How does an antibody hold a surface that is both greasy and charged? The site on our target, a Roadblock/LC7 domain-containing protein from Actinomycetota, is largely helical, with methionines and leucines lying among arginines and acidic residues. A binder has to cover the hydrocarbon without stranding the charges away from water. The structures and binding effects here are all computed, so however plausible they seem, none has been measured.

The target: MNGSREDRMSEILRDLRADSPGVEAAVLVSSDAMPLASELGDSMDEELLSAMASSLVASGERVARDLSRGSLDQVYLRGEEGDLVVVRVNDDALLACVVNNQARMGMTLLEVNRCAARLSEII

The starting antibody Fv: VH: QVQLQQSAAELARPGASVKMSCKASGYDFTKHLMHWVKQRPGQGLEWIGYIFPEVGFIEYNQNFKDKTTLTADKSSSTAYMQLNSLTSEDSAVYYCARESEKGYLDYWGQGTLVTVSA VL: DIVLTQSPASLAVSLGQRATISCRASESLAYGSTDLLNWFQQTPGQPPKLLIYGASNLGSGVPARFSGSGSGTDFSLNIHPMEEDDTAMYFCQQGARDPLTFGGGTKLEIK

Co-folded model of the target and the binder:
């Protein structure tokens, strides 16, 4: 047996970073805002990123509901120095990715969505 | 088997708008970026932008941000580009091109000629 | 924006000989473990046709007489042996950074 479910989650996140060099960090976050797995850069705080991603999604879900936009699909935050993408994996988990200015964002979004789909199969 | 079929040539007056289409078949339209590229007669190629149909994400070349609007209809597997406030500089062939999963433009439409005449 | 400078702008090559077209990028085109530099052929009235992707990989249905090489900022397209059907415009194109950009083109003819 080649590892636990946690090992498989980490492997999927490593594949994402390998295929998407613009992704500086990725964290898989539970519905209670706890990190389930991560692939981070040296200066990233796993628990802080998990909490921030969960907060953005909670706010986005409220906005989508109150404005009759349906269920929240993803959150995309564009900053001057880079981006944050948070996508829903399933009812129990989110995938949050920190993306630098050098990234090809369309290509990165494709890879993030594929990663989320792979993760949903094991969570 | 992958095909990108573009709409017919357009003849327009300055100041008008045109909207052209690119109908995809033979693959999952929503899982690939669709690019648009301009080529004026005897000129090189100029990238306009792309749309990711699955999520509606769009990126424009800054030179075209105020000139163009990209949209997609997932149910018909069709990408659209609208050109606004036409001038003679907009007279060109416009191509749609699919981006492969590895980041290159592997299939192209036949082009839509836009002619802007005063 | 990444500027791609092709040279020469025009090239005439005898049948059976080697044609070499260069493309220089203003910044590195490395993306992960590959270089996102592609080569296209275009004949009049037709859309561009992909020849080489990722600097050195042959596109589908492209004859082996086409080859690509280079890394980082310096790339070449080679055609050997030159054939009649190779008379066309050739463009390099980078996919490493938005906005995507193309080289100015090289017109290749039979001498």
């Amino acid at each position: 047996m080649n590892g636990s479910r946690e090992d498989r989650m980490s492997e999927i996140l490593r594949d994402l970073r390998a295929d998407s060099p613009g992704v500086e960090a990725a964290v898989l976050v539970s519905s209670d805002a706890m990190p389930l797995a991560s692939e981070l850069g040296d200066s990233m705080d796993e628990e802080l990123l998990s909490a921030m991603a969960s907060s953005l999604v909670a706010s986005g879900e409220r906005v989508a509901r109150d404005l009759s936009r349906g269920s929240l699909d993803q959150v995309y935050l564009r900053g001057e120095e880079g981006d944050l993408v948070v996508v829903r994996v399933n009812d129990d988990a989110l995938l949050a990715c920190v993306v630098n200015n050098q990234a090809r964002m369309g290509m990165t979004l494709l890879e993030v969505n594929r990663c989320a789909a792979r993760l949903s199969e094991i969570i | 088997q992958v095909q990108l079929q573009q709409s017919a040539a357009e003849l327009a007056r300055p100041g008008a708008s045109v909207k052209m289409s690119c109908k995809a078949s033979g693959y999952d339209f929503t899982k690939h970026l669709m690019h648009w590229v301009k080529q004026r007669p005897g000129q090189g190629l100029e990238w306009i932008g792309y749309i990711f149909p699955e999520v509606g994400f769009i990126e424009y070349n800054q030179n075209f941000k105020d000139k163009t609007t990209l949209t997609a209809d997932k149910s018909s597997s069709t990408a659209y580009m609208q050109l606004n406030s036409l001038t003679s500089e907009d007279s060109a062939v416009y191509y749609c091109a699919r981006e492969s999963e590895k980041g290159y433009l592997d299939y192209w439409g036949q082009g839509t000629l836009v002619t802007v005449s005063a | 924006d990444i500027v791609l400078t092709q040279s020469p702008a025009s090239l005439a090559v005898s049948l059976g000989q080697r044609a070499t077209i260069s493309c220089r990028a203003s910044e590195s085109l490395a993306y992960g473990s590959t270089d996102l530099l592609n080569w296209f052929q275009q004949t009049p009235g037709q859309p561009p046709k992909l020849l080489i992707y990722g600097a050195s990989n042959l596109g589908s249905g492209v004859p082996a007489r086409f080859s690509g090489s280079g890394s980082g900022t310096d790339f070449s397209l080679n055609i050997h042996p030159m054939e009649e059907d190779d008379t066309a415009m050739y463009f390099c194109q980078q996919g490493a950074r938005d906005p995507l950009t193309f080289g100015g083109g090289t017109k290749l003819e039979i001498k």

Numbering is sequential along each chain. Binder residues carry VH or VL, and the others belong to the target. Each variant is built on the best design so far, which we call the template.

## Variant 1: VH 50

The short version for VH Y50D: likely better binding. In CDR-H2, VH Tyr50 lies against Gly106 and hydrogen-bonds to its backbone. Aspartate instead forms a salt bridge with Arg104, on a target loop, while VH Glu59 takes over the backbone bond. The benefit could come from the added charge, the reduced bulk, or both. This becomes the template.

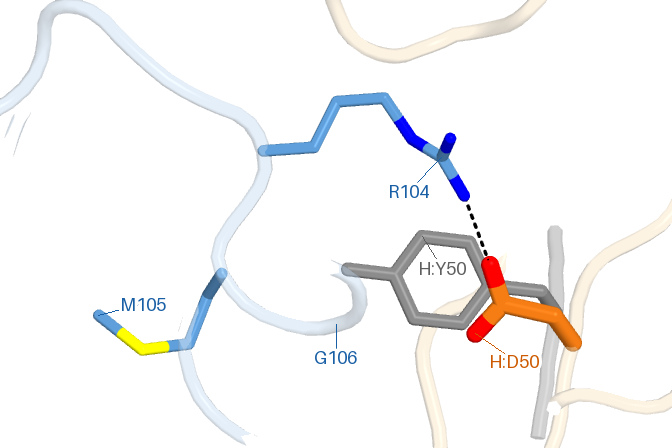
VH Y50D beside Arg104, Met105 and Gly106, with the old side chain gray, the new one orange and target residues blue. In every panel, a dashed line is a polar contact in that particular model; the text goes by what most predictions agree on, which may be fewer bonds.

## Variant 2: VH 54 and 57, VL 97

The binder with VH E54L, VH F57Y and VL R97K should bind more avidly than the template. VH Leu54 settles against Asn113, which the glutamate only grazes. VH Tyr57 keeps the ring's contacts with Met105, Gly106 and Leu109 but leaves Tyr76, and VL 97 stays peripheral. Elsewhere, VH Glu59 loses its backbone bond, while VL Tyr31 now rests against Glu111 and hydrogen-bonds to it. We cannot divide the credit, and all three edits carry forward.

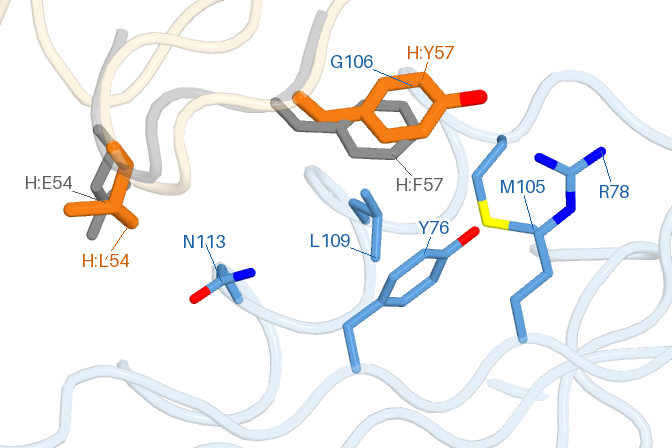
VH F57Y and E54L with Tyr76, Met105, Gly106, Leu109 and Asn113.

## Variant 3: VH 33 and 101, VL 95

With VH L33I, VH E101P and VL G95A, the binder is predicted to associate less readily than the template. VH Ile33 still covers Gly106. VH Pro101, in CDR-H3, stays against Arg114 but cannot make the glutamate's salt bridge. VL Ala95 lacks the glycine's backbone hydrogen bond to Arg104, and VL Tyr31 fits less closely against Glu111. Any of these losses might contribute, and the template stands.

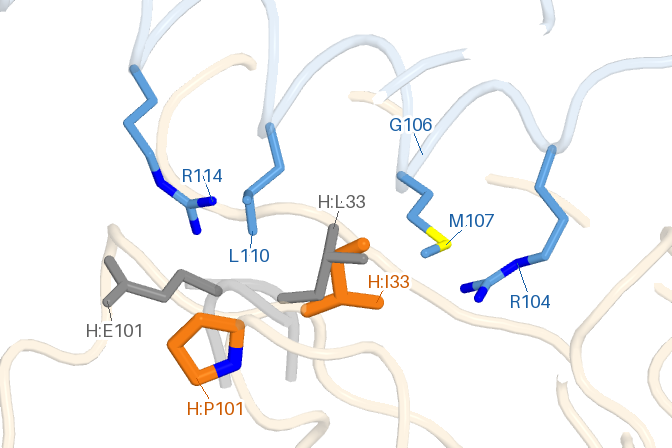
VH L33I and E101P near Gly106, Leu110 and Arg114.

## Variant 4: VH 50

Taken alone, VH D50Y is expected to leave the binder holding the target less tightly than the template does. The restored tyrosine regains its Gly106 contacts at the price of the Arg104 salt bridge, and VL Tyr31 loses its hold on Glu111. Tyrosine now trails aspartate in two backgrounds, suggesting that the ring is a poor fit here. We keep the aspartate.

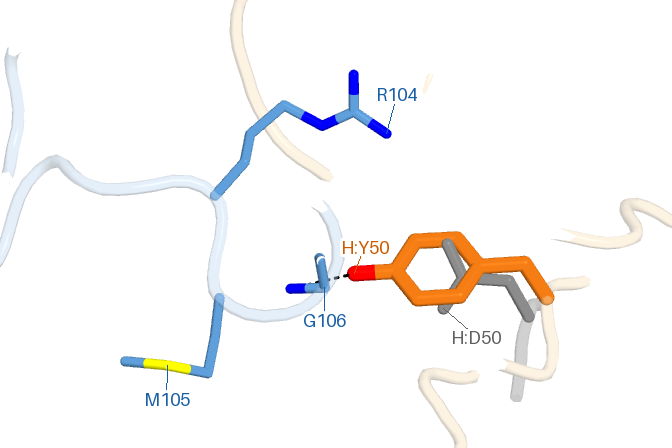
VH D50Y beside Arg104, Met105 and Gly106.

## Variant 5: VH 33, 57 and 100

Next to the template, the variant with VH L33I, Y57F and S100D is predicted to bind far worse. VH Ile33 and VH Phe57 touch the same residues as their predecessors, and VH Asp100 merely brushes Leu110, where the serine has no lasting contact. A carboxylate beside a leucine could be costly, but the contacts do not explain so large a drop. The edits are discarded.

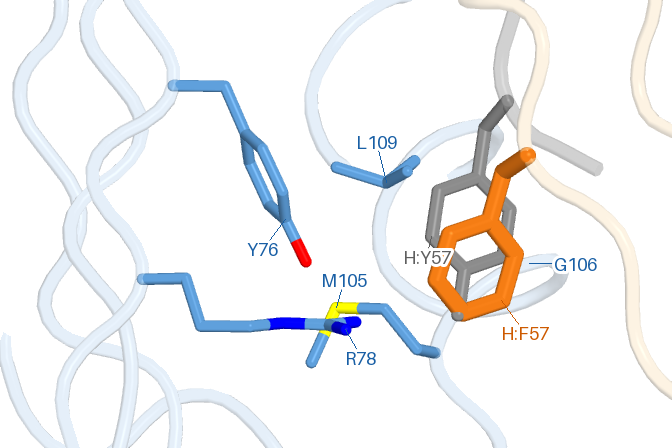
VH Y57F with Tyr76, Met105, Gly106 and Leu109.

## Variant 6: VH 57, VL 32 and 33

We evaluate VH Y57D with VL G32Y and VL S33D. This binder is computed to bind much more weakly than the template, and it cannot be placed reliably on the target. In the template, VH Tyr57 covers Met105, Gly106 and Leu109, a nonpolar patch that would probably suit aspartate badly. The two VL positions make little or no contact, though editing them could reshape CDR-L1. The template stays.

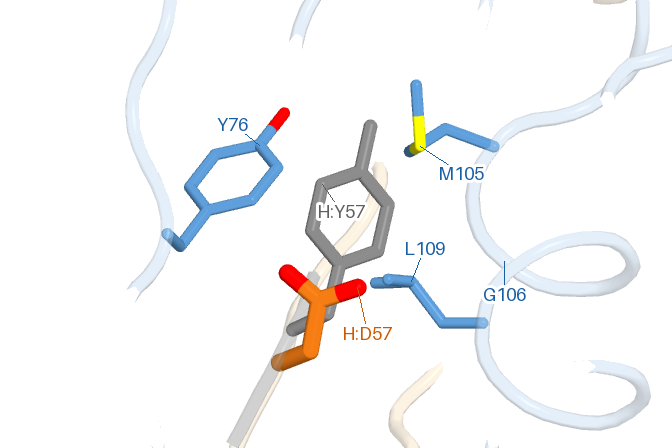
VH Y57D laid onto the earlier design's pose, near Met105, Gly106 and Leu109.

## Variant 7: VH 101, VL 31

The short version for VH E101P with VL Y31R: likely worse binding. VL Tyr31 spreads across Pro21, Met107 and Glu111, with a hydrogen bond to the last. Arginine could in principle pair with that glutamate, yet it only skims Pro21. VH Pro101 leaves Arg114, and Met107 exchanges VL Leu36 for VH Glu99 as a neighbor. Losing the tyrosine's flat face is a plausible cause, though not an isolated one. Neither edit is kept.

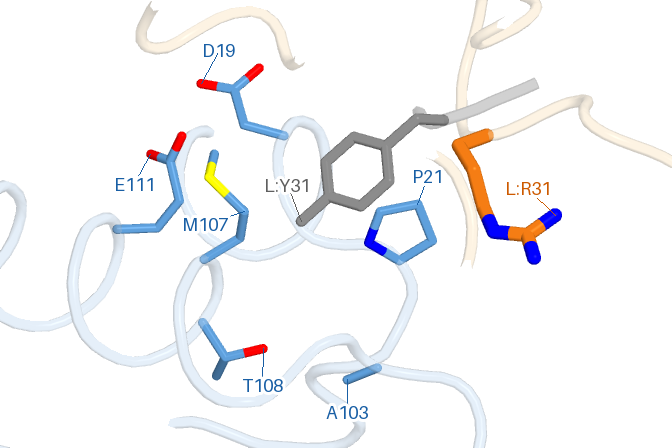
VL Y31R near Pro21, Met107 and Glu111.

## Variant 8: VH 32 and 54, VL 98

The binder with VH H32N, VH L54F and VL D98P should bind less avidly than the template. VH 32 remains marginal, and VH Phe54 meets Asn113 as the leucine does. In CDR-L3, VL Pro98 still touches Arg104 but has no charge for the aspartate's salt bridge. VL Tyr31 also lets go of Glu111. These polar losses are reasonable suspects, and the template is unchanged.

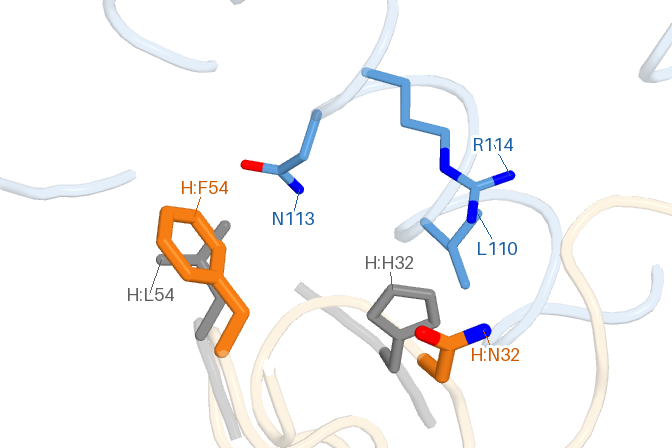
VH L54F and H32N near Leu110, Asn113 and Arg114.

## Variant 9: VL 98

With VL D98F, the binder is predicted to associate far less readily than the template. No trustworthy complex emerges, so we can only reason from what is removed: an aspartate that both lies against Arg104 and pairs with its charge. Phenylalanine offers bulk without that charge, and this position appears to need the acid. VL Asp98 stays.

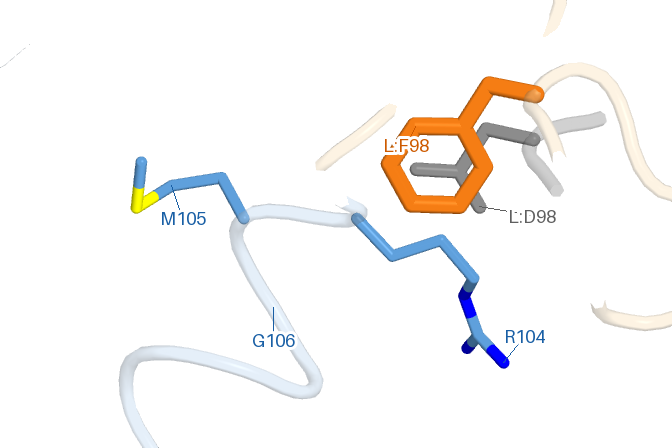
VL D98F beside Arg104, Met105 and Gly106.

## Variant 10: VH 33

Taken alone, VH L33P gives a variant expected to bind far less tightly than the template. VH Leu33 sits over Gly106, where the lack of a side chain lets a binder approach the helix closely. With proline, the binding arrangement becomes uncertain. Its short ring and constrained backbone may remove that cover or distort CDR-H1. We drop the edit.

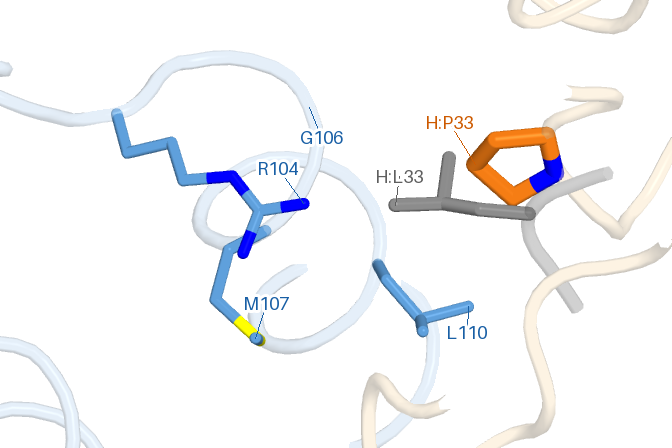
VH L33P near Gly106, Met107 and Leu110.

## Variant 11: VL 100

Next to the template, the VL L100I variant is predicted to bind about equally well. Both isomers rest against Arg104, whose side chain has a hydrocarbon stretch as well as a charged tip. The position of the branch seems to matter little, and we retain the leucine.

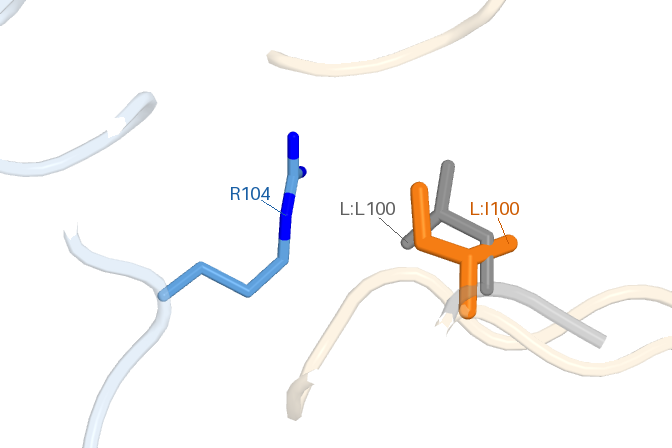
VL L100I beside Arg104.

## Variant 12: VH 99

We evaluate VH E99V. This binder is computed to bind more weakly than the template. Valine gives up the glutamate's salt bridge with Arg104 and contacts Met107, as VH Leu33 now does too. The effects spread: VH Asp50 loses its own bridge to Arg104, and VL Tyr31 loses both Met107 and its hydrogen bond to Glu111. Nonpolar contact apparently cannot repay the disrupted polar network, so VH Glu99 stays.

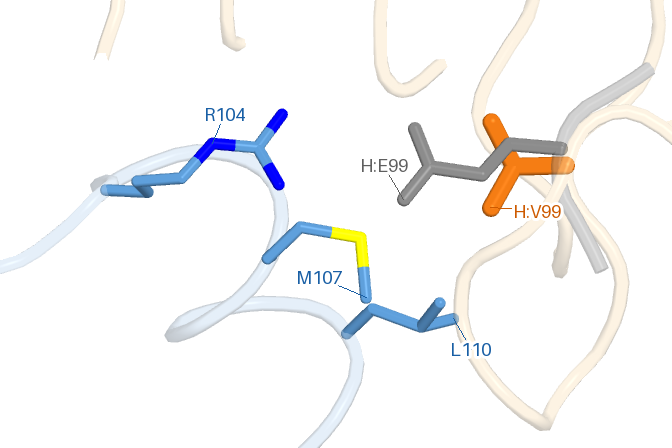
VH E99V near Arg104, Met107 and Leu110.

## Variant 13: VH 33 and 101, VL 29 and 95

The short version for VH L33I, VH E101P, VL L29V and VL G95A: likely better binding. VH Ile33 now reaches Met107 and Leu110 as well as Gly106, and VL Ala95 preserves the backbone hydrogen bond to Arg104. VH Pro101 leans on Arg114 without a salt bridge, and VL Leu36 leaves Met107.

Only VL L29V separates this from variant 3, yet neither residue at VL 29 has a steady target contact. It may act indirectly through the shape of CDR-L1, but the contacts cannot establish that. All four edits enter the template.

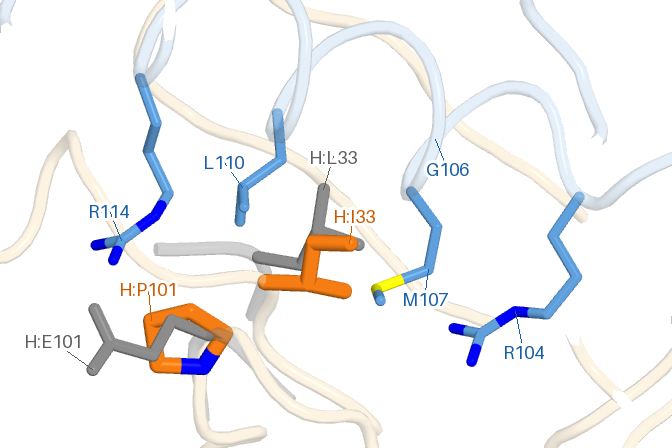
VH L33I and E101P with Gly106, Met107, Leu110 and Arg114.

## Variant 14: VH 32 and 50

The binder with VH H32Y and D50G should bind more avidly than the template. VH Tyr32 only grazes Leu110, like the histidine. VH Gly50 surrenders the Arg104 salt bridge, and VL Tyr31 slips off Met107, so the contacts do not account for the gain. The bridge is evidently dispensable here, perhaps because VH Glu99 and VL Asp98 already serve Arg104. Small size may be what matters at VH 50, although neither edit is tested alone. Both are kept.

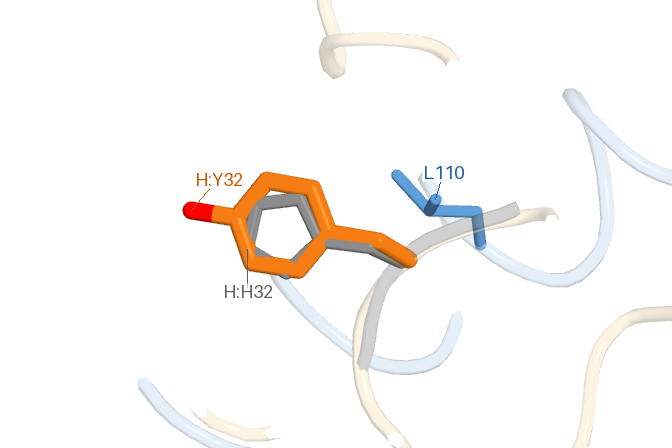
VH H32Y beside Leu110.

## What this target asks of a binder

Variant 14 is the best design overall, with a confidently modelled interface and far better predicted binding than the start.

Its sequence: VH: QVQLQQSAAELARPGASVKMSCKASGYDFTKYIMHWVKQRPGQGLEWIGGIFPLVGYIEYNQNFKDKTTLTADKSSSTAYMQLNSLTSEDSAVYYCARESPKGYLDYWGQGTLVTVSA VL: DIVLTQSPASLAVSLGQRATISCRASESVAYGSTDLLNWFQQTPGQPPKLLIYGASNLGSGVPARFSGSGSGTDFSLNIHPMEEDDTAMYFCQQAAKDPLTFGGGTKLEIK

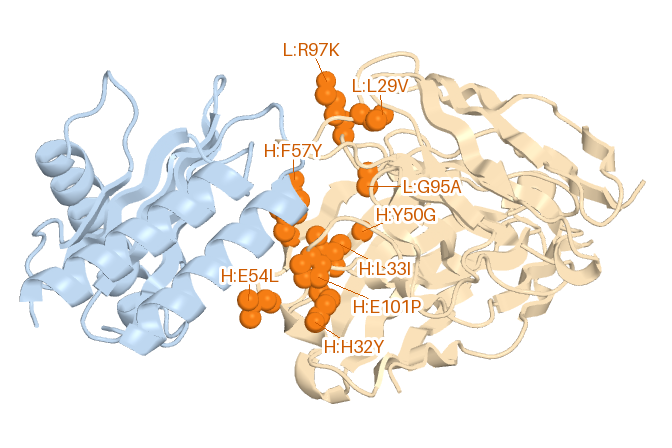
The final complex, with the target pale blue, the binder pale orange and side chains that differ from the start as orange spheres.

The predictions favor a polar grip on Arg104: acids at VH 99 and VL 98, a backbone hydrogen bond from VL 95, and leucine or isoleucine alongside at VL 100. Over the helix, they favor nonpolar cover, with VH Ile33 on Gly106, Met107 and Leu110, and aromatic VH Phe52 and VH Tyr57 around Leu109. VL Tyr31 supplies a ring for Pro21 and a hydroxyl for Glu111, while VH Leu54, VH Val55 and VH Pro101 meet Asn113, Gln74 and Arg114.

They disfavor hydrophobic replacements for VH Glu99 or VL Asp98, tyrosine at VH 50 and proline at VH 33. Charges at VH 57, VH 100 and VL 31 also look risky, though they appear only in combinations. The salt bridges from VH 50 and VH 101 can be spared in the right background, so the predictions favor judging each edit together with its neighbors.